Interviewer: The target is an anti-sigma regulatory factor, a serine/threonine protein kinase from Bacillales, possibly just one domain of it.

Its sequence is: MNNYEEELKLLVKKADDISRAMDMTDEIANKMGFIHYDRLFLRLVTEEACMNAYEYCQKTNQQGFWICWDHNHKDCLSIFIKHRGKKFAITPMNGTNRGLRGRGLHLIVNLMDYVQVQGCGEYVELVMTKCITQNLKEGIGY

The starting design, a 71-residue minibinder, is: MTIDEVKKLFEKNGYKVNKVVKISFPSDEDPNEIANLFVVISNKDGDEYLIVVEEIGDLKVSVYRKTKVPQ

Predicted complex (target, then binder):
Amino acid sequence: MNNYEEELKLLVKKADDISRAMDMTDEIANKMGFIHYDRLFLRLVTEEACMNAYEYCQKTNQQGFWICWDHNHKDCLSIFIKHRGKKFAITPMNGTNRGLRGRGLHLIVNLMDYVQVQGCGEYVELVMTKCITQNLKEGIGY
Amino acid sequence: MTIDEVKKLFEKNGYKVNKVVKISFPSDEDPNEIANLFVVISNKDGDEYLIVVEEIGDLKVSVYRKTKVPQ
């Protein structure tokens, strides 16, 4: 349990913070043992999700948003992005909602293993999870 | 385009293609049209690149990044 370690989180307010978030994702993924290609995909997905949240915060006069990493599961990395958002944020199955860019949404949904958008009061939270591909004959690559 | 056709296109332009992921979905502008995204990992002149190509009728490069790989 991670009760005694610092929470892995970053307040993203500027474009440089997005680059930092991408580097943190990559460093965490590297330490967890993700293969090279999955590290690149995790960086890309982090960027797309952060850009969407950043643009939304600019439009809605929010100073920034939080990104958090949960790697307590040995094999899975979960990335959380949280900001104030519309209470209408019902997650459509097709992902044509204006809350995410079309390209970004399709990249996130197709490169990650699990994606969920959750509403809680005034906040919306994007949860993205990718699990390590085991290096077995049957489990090699996607 | 197929993954093979995308690989050949990049190879003609001096890239060594290491991986292509093809993502197909109904176009946001016209749900009757299929759009494709290709995520391409390749090398050129000793550098590694991550490139996203959008195919919605025409081809458009929307991401072009030299990657940082601690290796």

What is the site like?

Designer: It is mostly helical. The target offers hydrophobic side chains at Y37, L40, F41, L44 and L107, alongside polar ones at H36, E47, E48, R103 and H106. The binder lays a four-stranded sheet against them. Every structure and effect on binding here comes from a prediction model, so each is presumably a reasonable guess but not a measurement.

Interviewer: Each mutant is compared with the incumbent, the best design so far. Take K19W, D28N and E48H together. The binder's K19 rests against target Y37 and F41, its D28 grazes G102 and H106, and its E48 hydrogen-bonds to H36.

Designer: This mutant is predicted to bind much more weakly. W19 keeps Y37 but loses F41, N28 meets target R98, and H48 still bonds to H36. The binder also shifts. Tryptophan's bulk or the loss of the acidic groups could be responsible, but the replacements can't be separated.

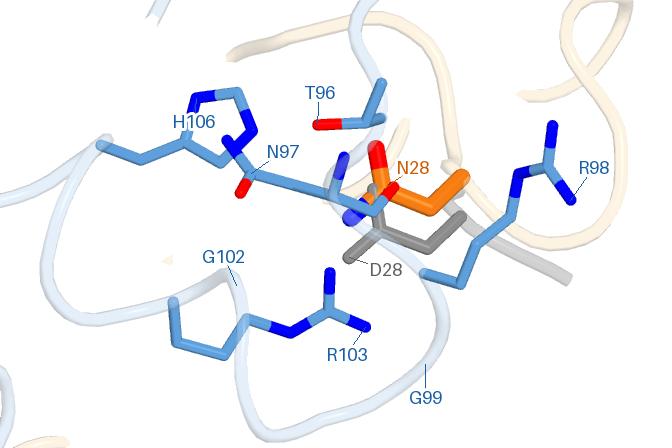
Binder D28N near target R98, G102, R103 and H106, with the old side chain gray, the new one orange and target residues blue. These views use one predicted model apiece and draw its polar contacts as dashes; some don't hold up in repeat predictions, and the text doesn't count them.

Interviewer: What about F25Q? That phenylalanine, on the binder's first strand, lies against target H106.

Designer: It is expected to hurt badly. Q25 still reaches H106, but the binder moves, and its I23 and T67 lose target L107 and L40. A flat aromatic ring probably seats against histidine better than a flexible amide does.

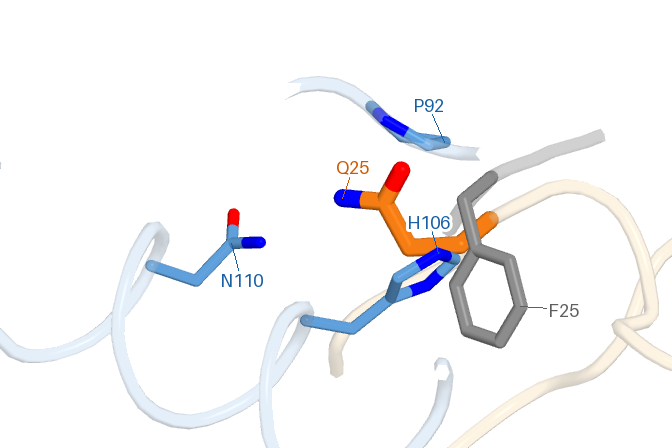
Binder F25Q with target P92, H106 and N110.

Interviewer: On the third strand, binder E54 forms a salt bridge with target R103. Suppose we make E54L.

Designer: Predicted affinity is lower. Leucine touches R103 but cannot pair with its charge, and the binder settles differently. I infer that nonpolar contact is a poor substitute for that salt bridge.

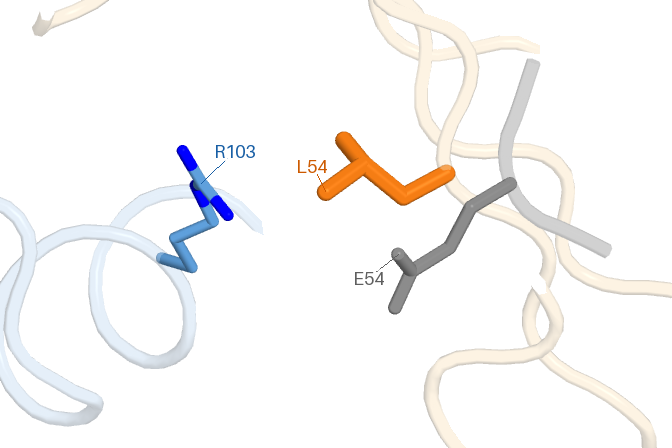
Binder E54L beside target R103.

Interviewer: And Q71M, at the binder's C-terminus, where glutamine has no lasting contact with the target?

Designer: Predicted binding is essentially unchanged. Methionine finds no partner either, which is probably why it matters so little. The starting design stays.

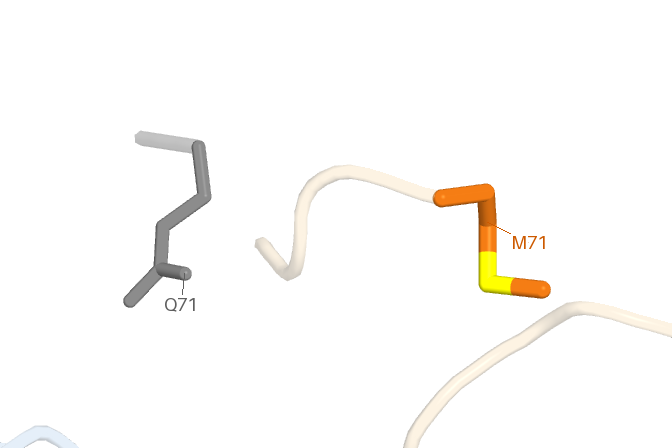
Binder Q71M, with the old binder laid onto the new pose and no target residue close enough to draw.

Interviewer: Consider V39W with S62Y. Binder V39, on the second strand, touches target F41, while S62, on the fourth, hydrogen-bonds to target R103.

Designer: The pair is predicted to diminish binding sharply. The binder no longer has a reliable placement, so I can't describe new contacts. Large aromatics may not fit where these small residues face the target, though either replacement could be the cause.

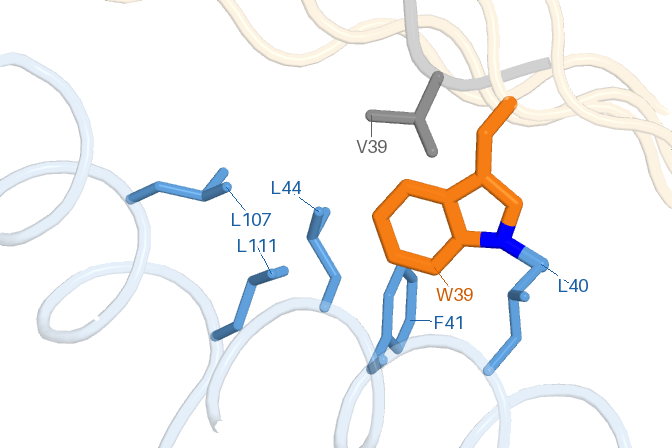
Binder V39W among target L40, F41, L44, L107 and L111.

Interviewer: How does I23Y fare? The isoleucine sits on the binder's first strand, against target L107 and N110.

Designer: Predicted affinity is far lower, and again the binder's position is uncertain. This spot plausibly suits a compact hydrophobic side chain, and tyrosine is both longer and polar at its tip.

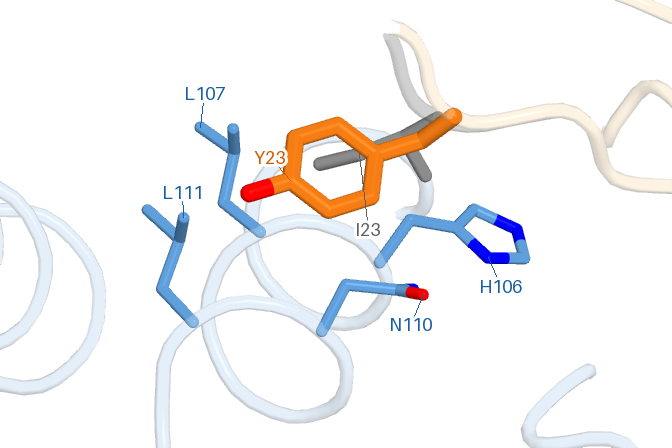
Binder I23Y, laid onto the earlier design's pose, with target H106, L107, N110 and L111.

Interviewer: Now L37M, L50A and V52I. In the binder's middle strands, L37 contacts target R103 and L107, L50 contacts L40 and L44, and V52 just brushes L44 and R103.

Designer: Binding is expected to stay about the same, so they aren't kept. The binder shifts, with M37 holding the same partners, A50 retaining only L44, and I52 meeting L44 and L107. The larger isoleucine may offset the smaller alanine, and the patch remains hydrophobic.

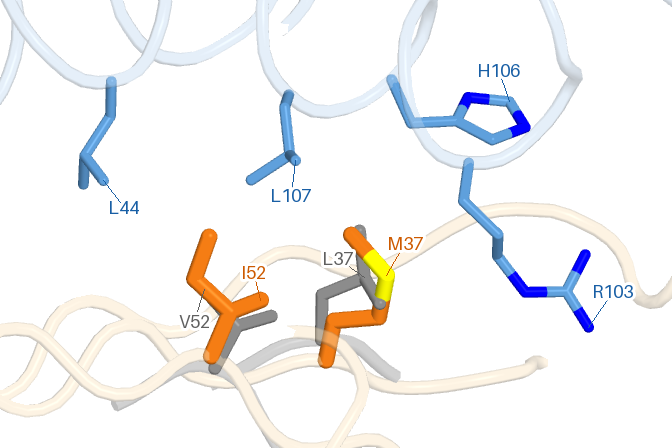
Binder L37M and V52I with target L44, R103, H106 and L107.

Interviewer: What does T67L do? This threonine on the binder's fourth strand touches target L40.

Designer: It is predicted to boost binding, and the mutant becomes the incumbent. L67 reaches target M22 and L44, nonpolar neighbours that probably suit leucine better than threonine. As the binder shifts, its V52 settles against L44 and L107, and its Y64 hydrogen-bonds to target E48. That bond also appears in mutants with weaker predicted binding, so it can't be the whole explanation.

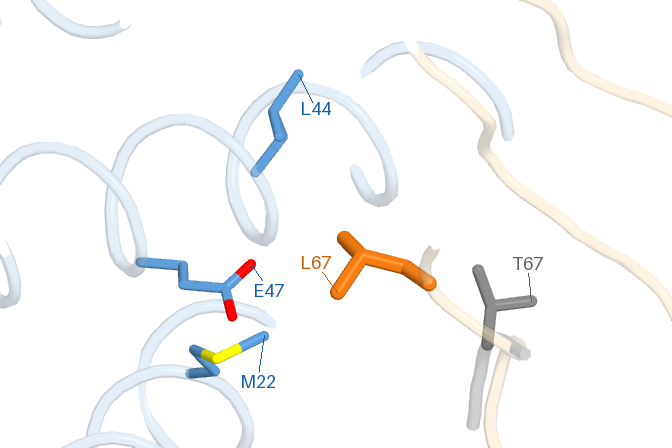
Binder T67L, with the old binder laid onto the new pose, near target M22, L44 and E47.

Interviewer: From there, take V21T and I56L. Binder V21, on the first strand, leans on target F41, and I56, on the third, skims R103.

Designer: Together they are expected to hurt a great deal. T21 hardly reaches F41, and L56 has no persistent contact. A hydroxyl beside the phenyl ring may be unfavorable, or leucine may suit the strand less well, but such small contact changes don't account for so large an effect.

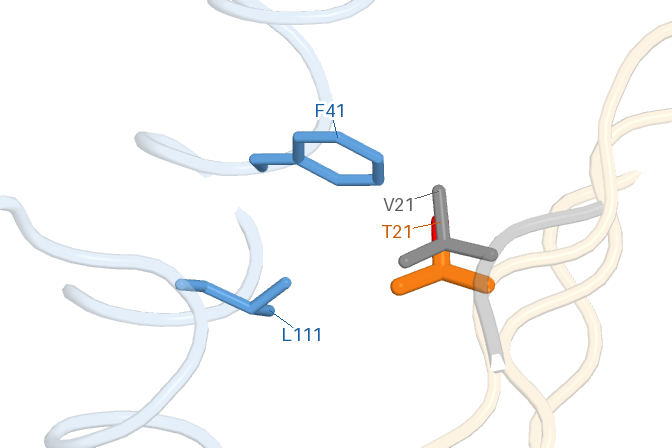
Binder V21T with target F41 and L111.

Interviewer: What about K19L with I56V? The binder's lysine lies across target Y37 and F41, and its isoleucine is still at the fringe of R103.

Designer: This mutant is predicted to bind more tightly, and both replacements carry forward. L19 contacts Y37, V56 only grazes R103, and binder V21 actually loses F41, so added contact isn't the explanation. Perhaps a medium-sized, uncharged side chain suits Y37, but neither replacement appears alone.

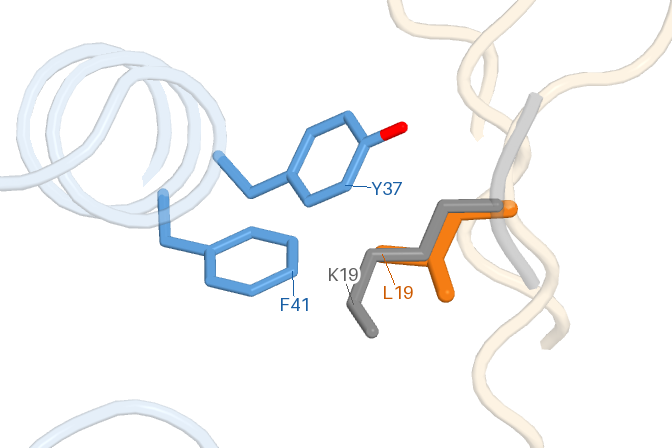
Binder K19L beside target Y37 and F41.

Interviewer: Then there are I3K in the binder's helix, S27D in a loop and E55Q on the third strand. None of the old residues has a stable hold on the target.

Designer: Predicted affinity is higher, and all three enter the incumbent. D27 forms a salt bridge with target R103, which binder F25 now touches too, while K3 and Q55 remain out of contact. The charge pairing is a plausible reason, though it isn't isolated.

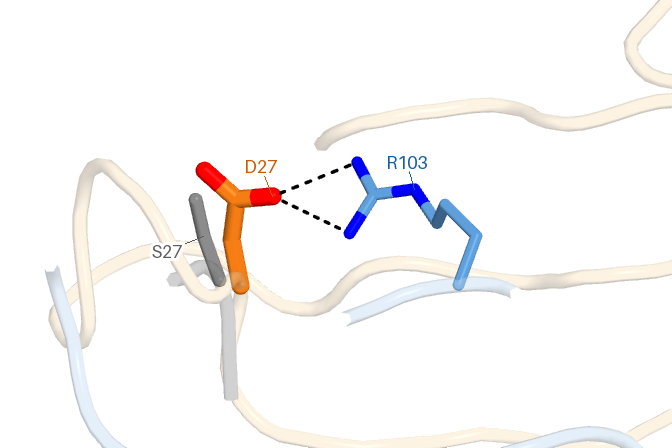
Binder S27D beside target R103.

Interviewer: Suppose we combine N18D, D27N and Y64E. Binder N18 touches target Y37, and D27 has that salt bridge. Y64, on the fourth strand, hydrogen-bonds to target E48 and the G104 backbone while nestling against R103 and L107.

Designer: The combination is predicted to diminish binding. D18 stays on Y37, N27 keeps a hydrogen bond to R103 without the charge, and E64 loses all of tyrosine's contacts. I suspect position 64 most, since it also brings an acid near target E48, but the others may contribute.

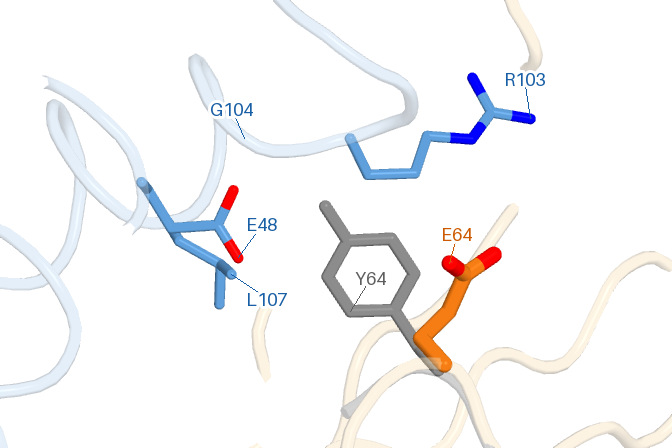
Binder Y64E with target E48, R103, G104 and L107.

Interviewer: And I23Q with P70A? In the incumbent, binder I23 contacts target N110, and P70, in the tail, contacts target R43.

Designer: The mutant is predicted to bind far more weakly. Q23 touches H106 and N110 and even hydrogen-bonds to the H106 backbone, while A70 lets go of R43. As with tyrosine, position 23 may dislike a polar group, although losing the rigid proline could also matter.

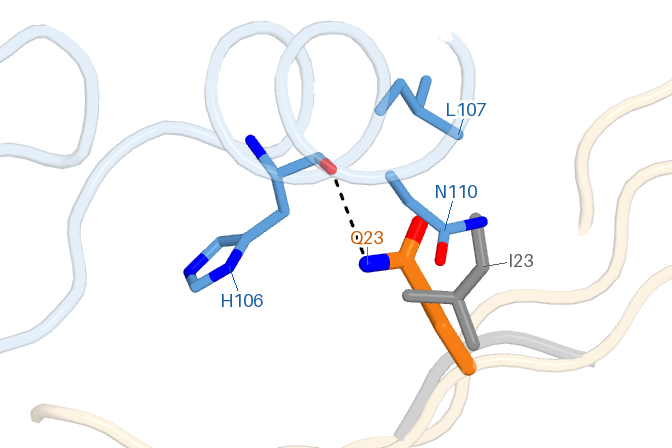
Binder I23Q with target H106, L107 and N110.

Interviewer: Take D27S, Q55E and K66E, the first two being reversions. Binder D27 pairs with target R103, while Q55 and K66 make no regular contact.

Designer: Predicted affinity hardly moves, and the incumbent stands. S27 and both new glutamates are out of contact, and binder F25 leaves R103, but binder E29 takes over the salt bridge. So the arginine may simply favor acid in this loop, without needing it at position 27.

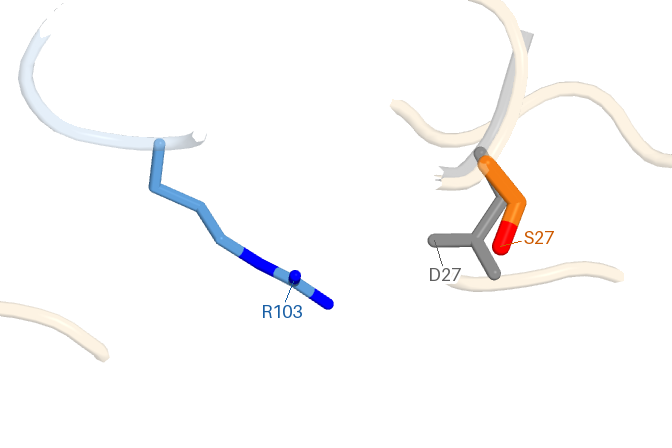
Binder D27S beside target R103.

Interviewer: What happens with D27Y and E48N? Binder D27 again starts paired with target R103, and the binder's own E48, on the third strand, bonds to target H36.

Designer: They are expected to hurt. Y27 and N48 make only glancing contact with those partners, and binder P70 slips off target R43. This time no other acid steps in at R103, and asparagine may be too short to bond to H36. Either loss could explain it.

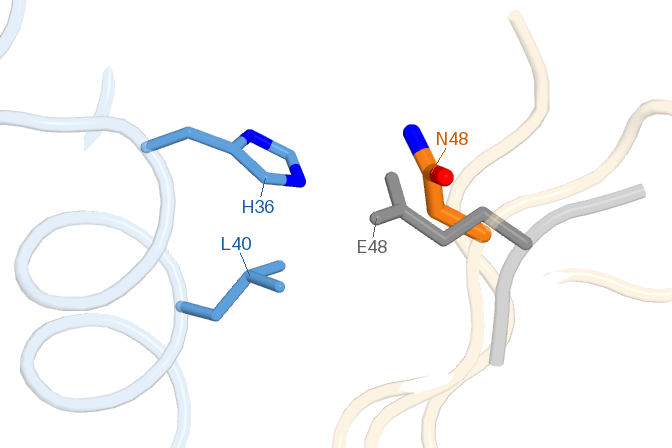
Binder E48N with target H36 and L40.

Interviewer: How about Y64K alone, replacing the binder tyrosine that sits among target E48, R103, G104 and L107?

Designer: Predicted affinity is lower. Lysine might seem a natural partner for target E48, but it contacts L100 instead and gives up tyrosine's hydrogen bonds. Since neither charge holds those contacts, the ring and hydroxyl probably provide a fit that charge can't.

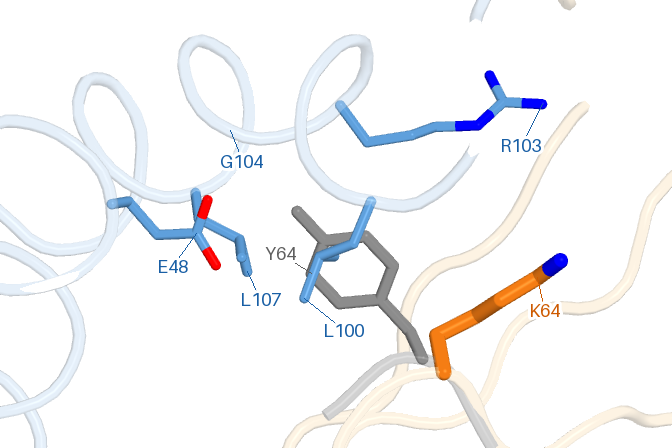
Binder Y64K with target E48, L100, R103, G104 and L107.

Interviewer: Consider D28E, S42A and D47E. Binder D28 now forms a salt bridge with target R103 and a hydrogen bond to H106. Binder S42 and D47 have no consistent partners.

Designer: No real change in binding is predicted, and they aren't adopted. E28 merely brushes target residues including R98, G102 and H106, while A42 and the binder's E47 stay clear. Binder D27 and E54 still pair with R103, which may make D28's bonds dispensable.

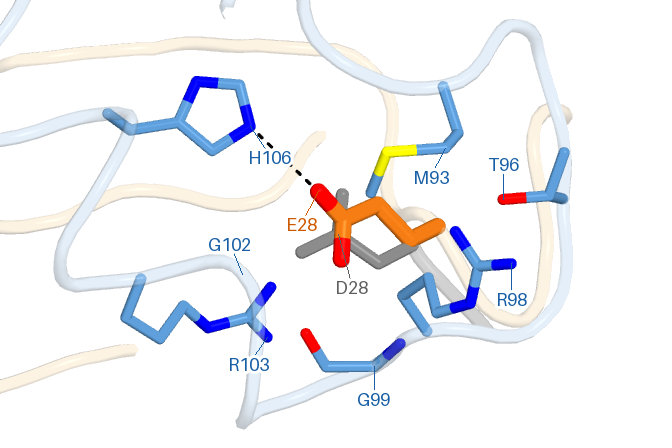
Binder D28E near target R98, G102, R103 and H106.

Interviewer: Which design comes out best overall?

Designer: The one carrying I3K, K19L, S27D, E55Q, I56V and T67L. It is predicted to bind much more tightly than the start, and its interface is modelled with confidence.

Its sequence is: MTKDEVKKLFEKNGYKVNLVVKISFPDDEDPNEIANLFVVISNKDGDEYLIVVEQVGDLKVSVYRKLKVPQ

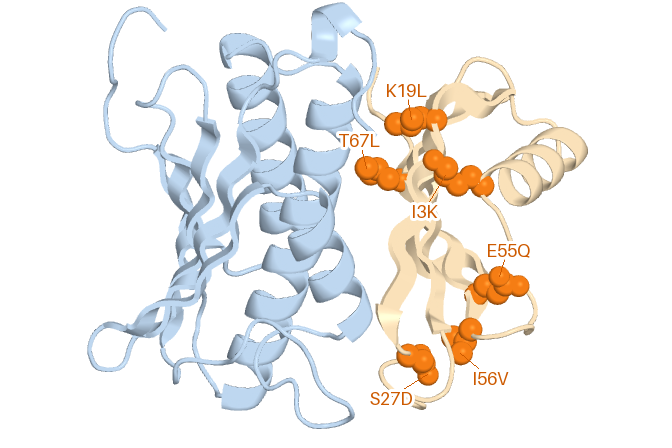
The final complex, with the target pale blue, the binder pale orange and side chains that differ from the start as orange spheres.

Interviewer: So what does this target want from a binder?

Designer: The predictions favor a hydrophobic sheet face with polar partners around it. Binder L37, V39, I41, L50 and V52 cover target Y37, L40, F41, L44 and L107, with some latitude among nonpolar side chains. Single replacements give the clearest evidence: leucine at binder position 67 near target M22, isoleucine at 23 by N110, phenylalanine at 25 against H106, tyrosine at 64 bonding to target E48, and glutamate at 54 paired with R103.

Less directly, they favor further acid in the binder's loop from 27 to 29 for R103, glutamate at 48 for target H36, and leucine at 19 by target Y37. They argue against polar replacements at binder 23 and 25, either charge at 64, and removing R103's acidic partners. With less certainty, they also disfavor threonine at 21 and bulky aromatics at 39 and 62.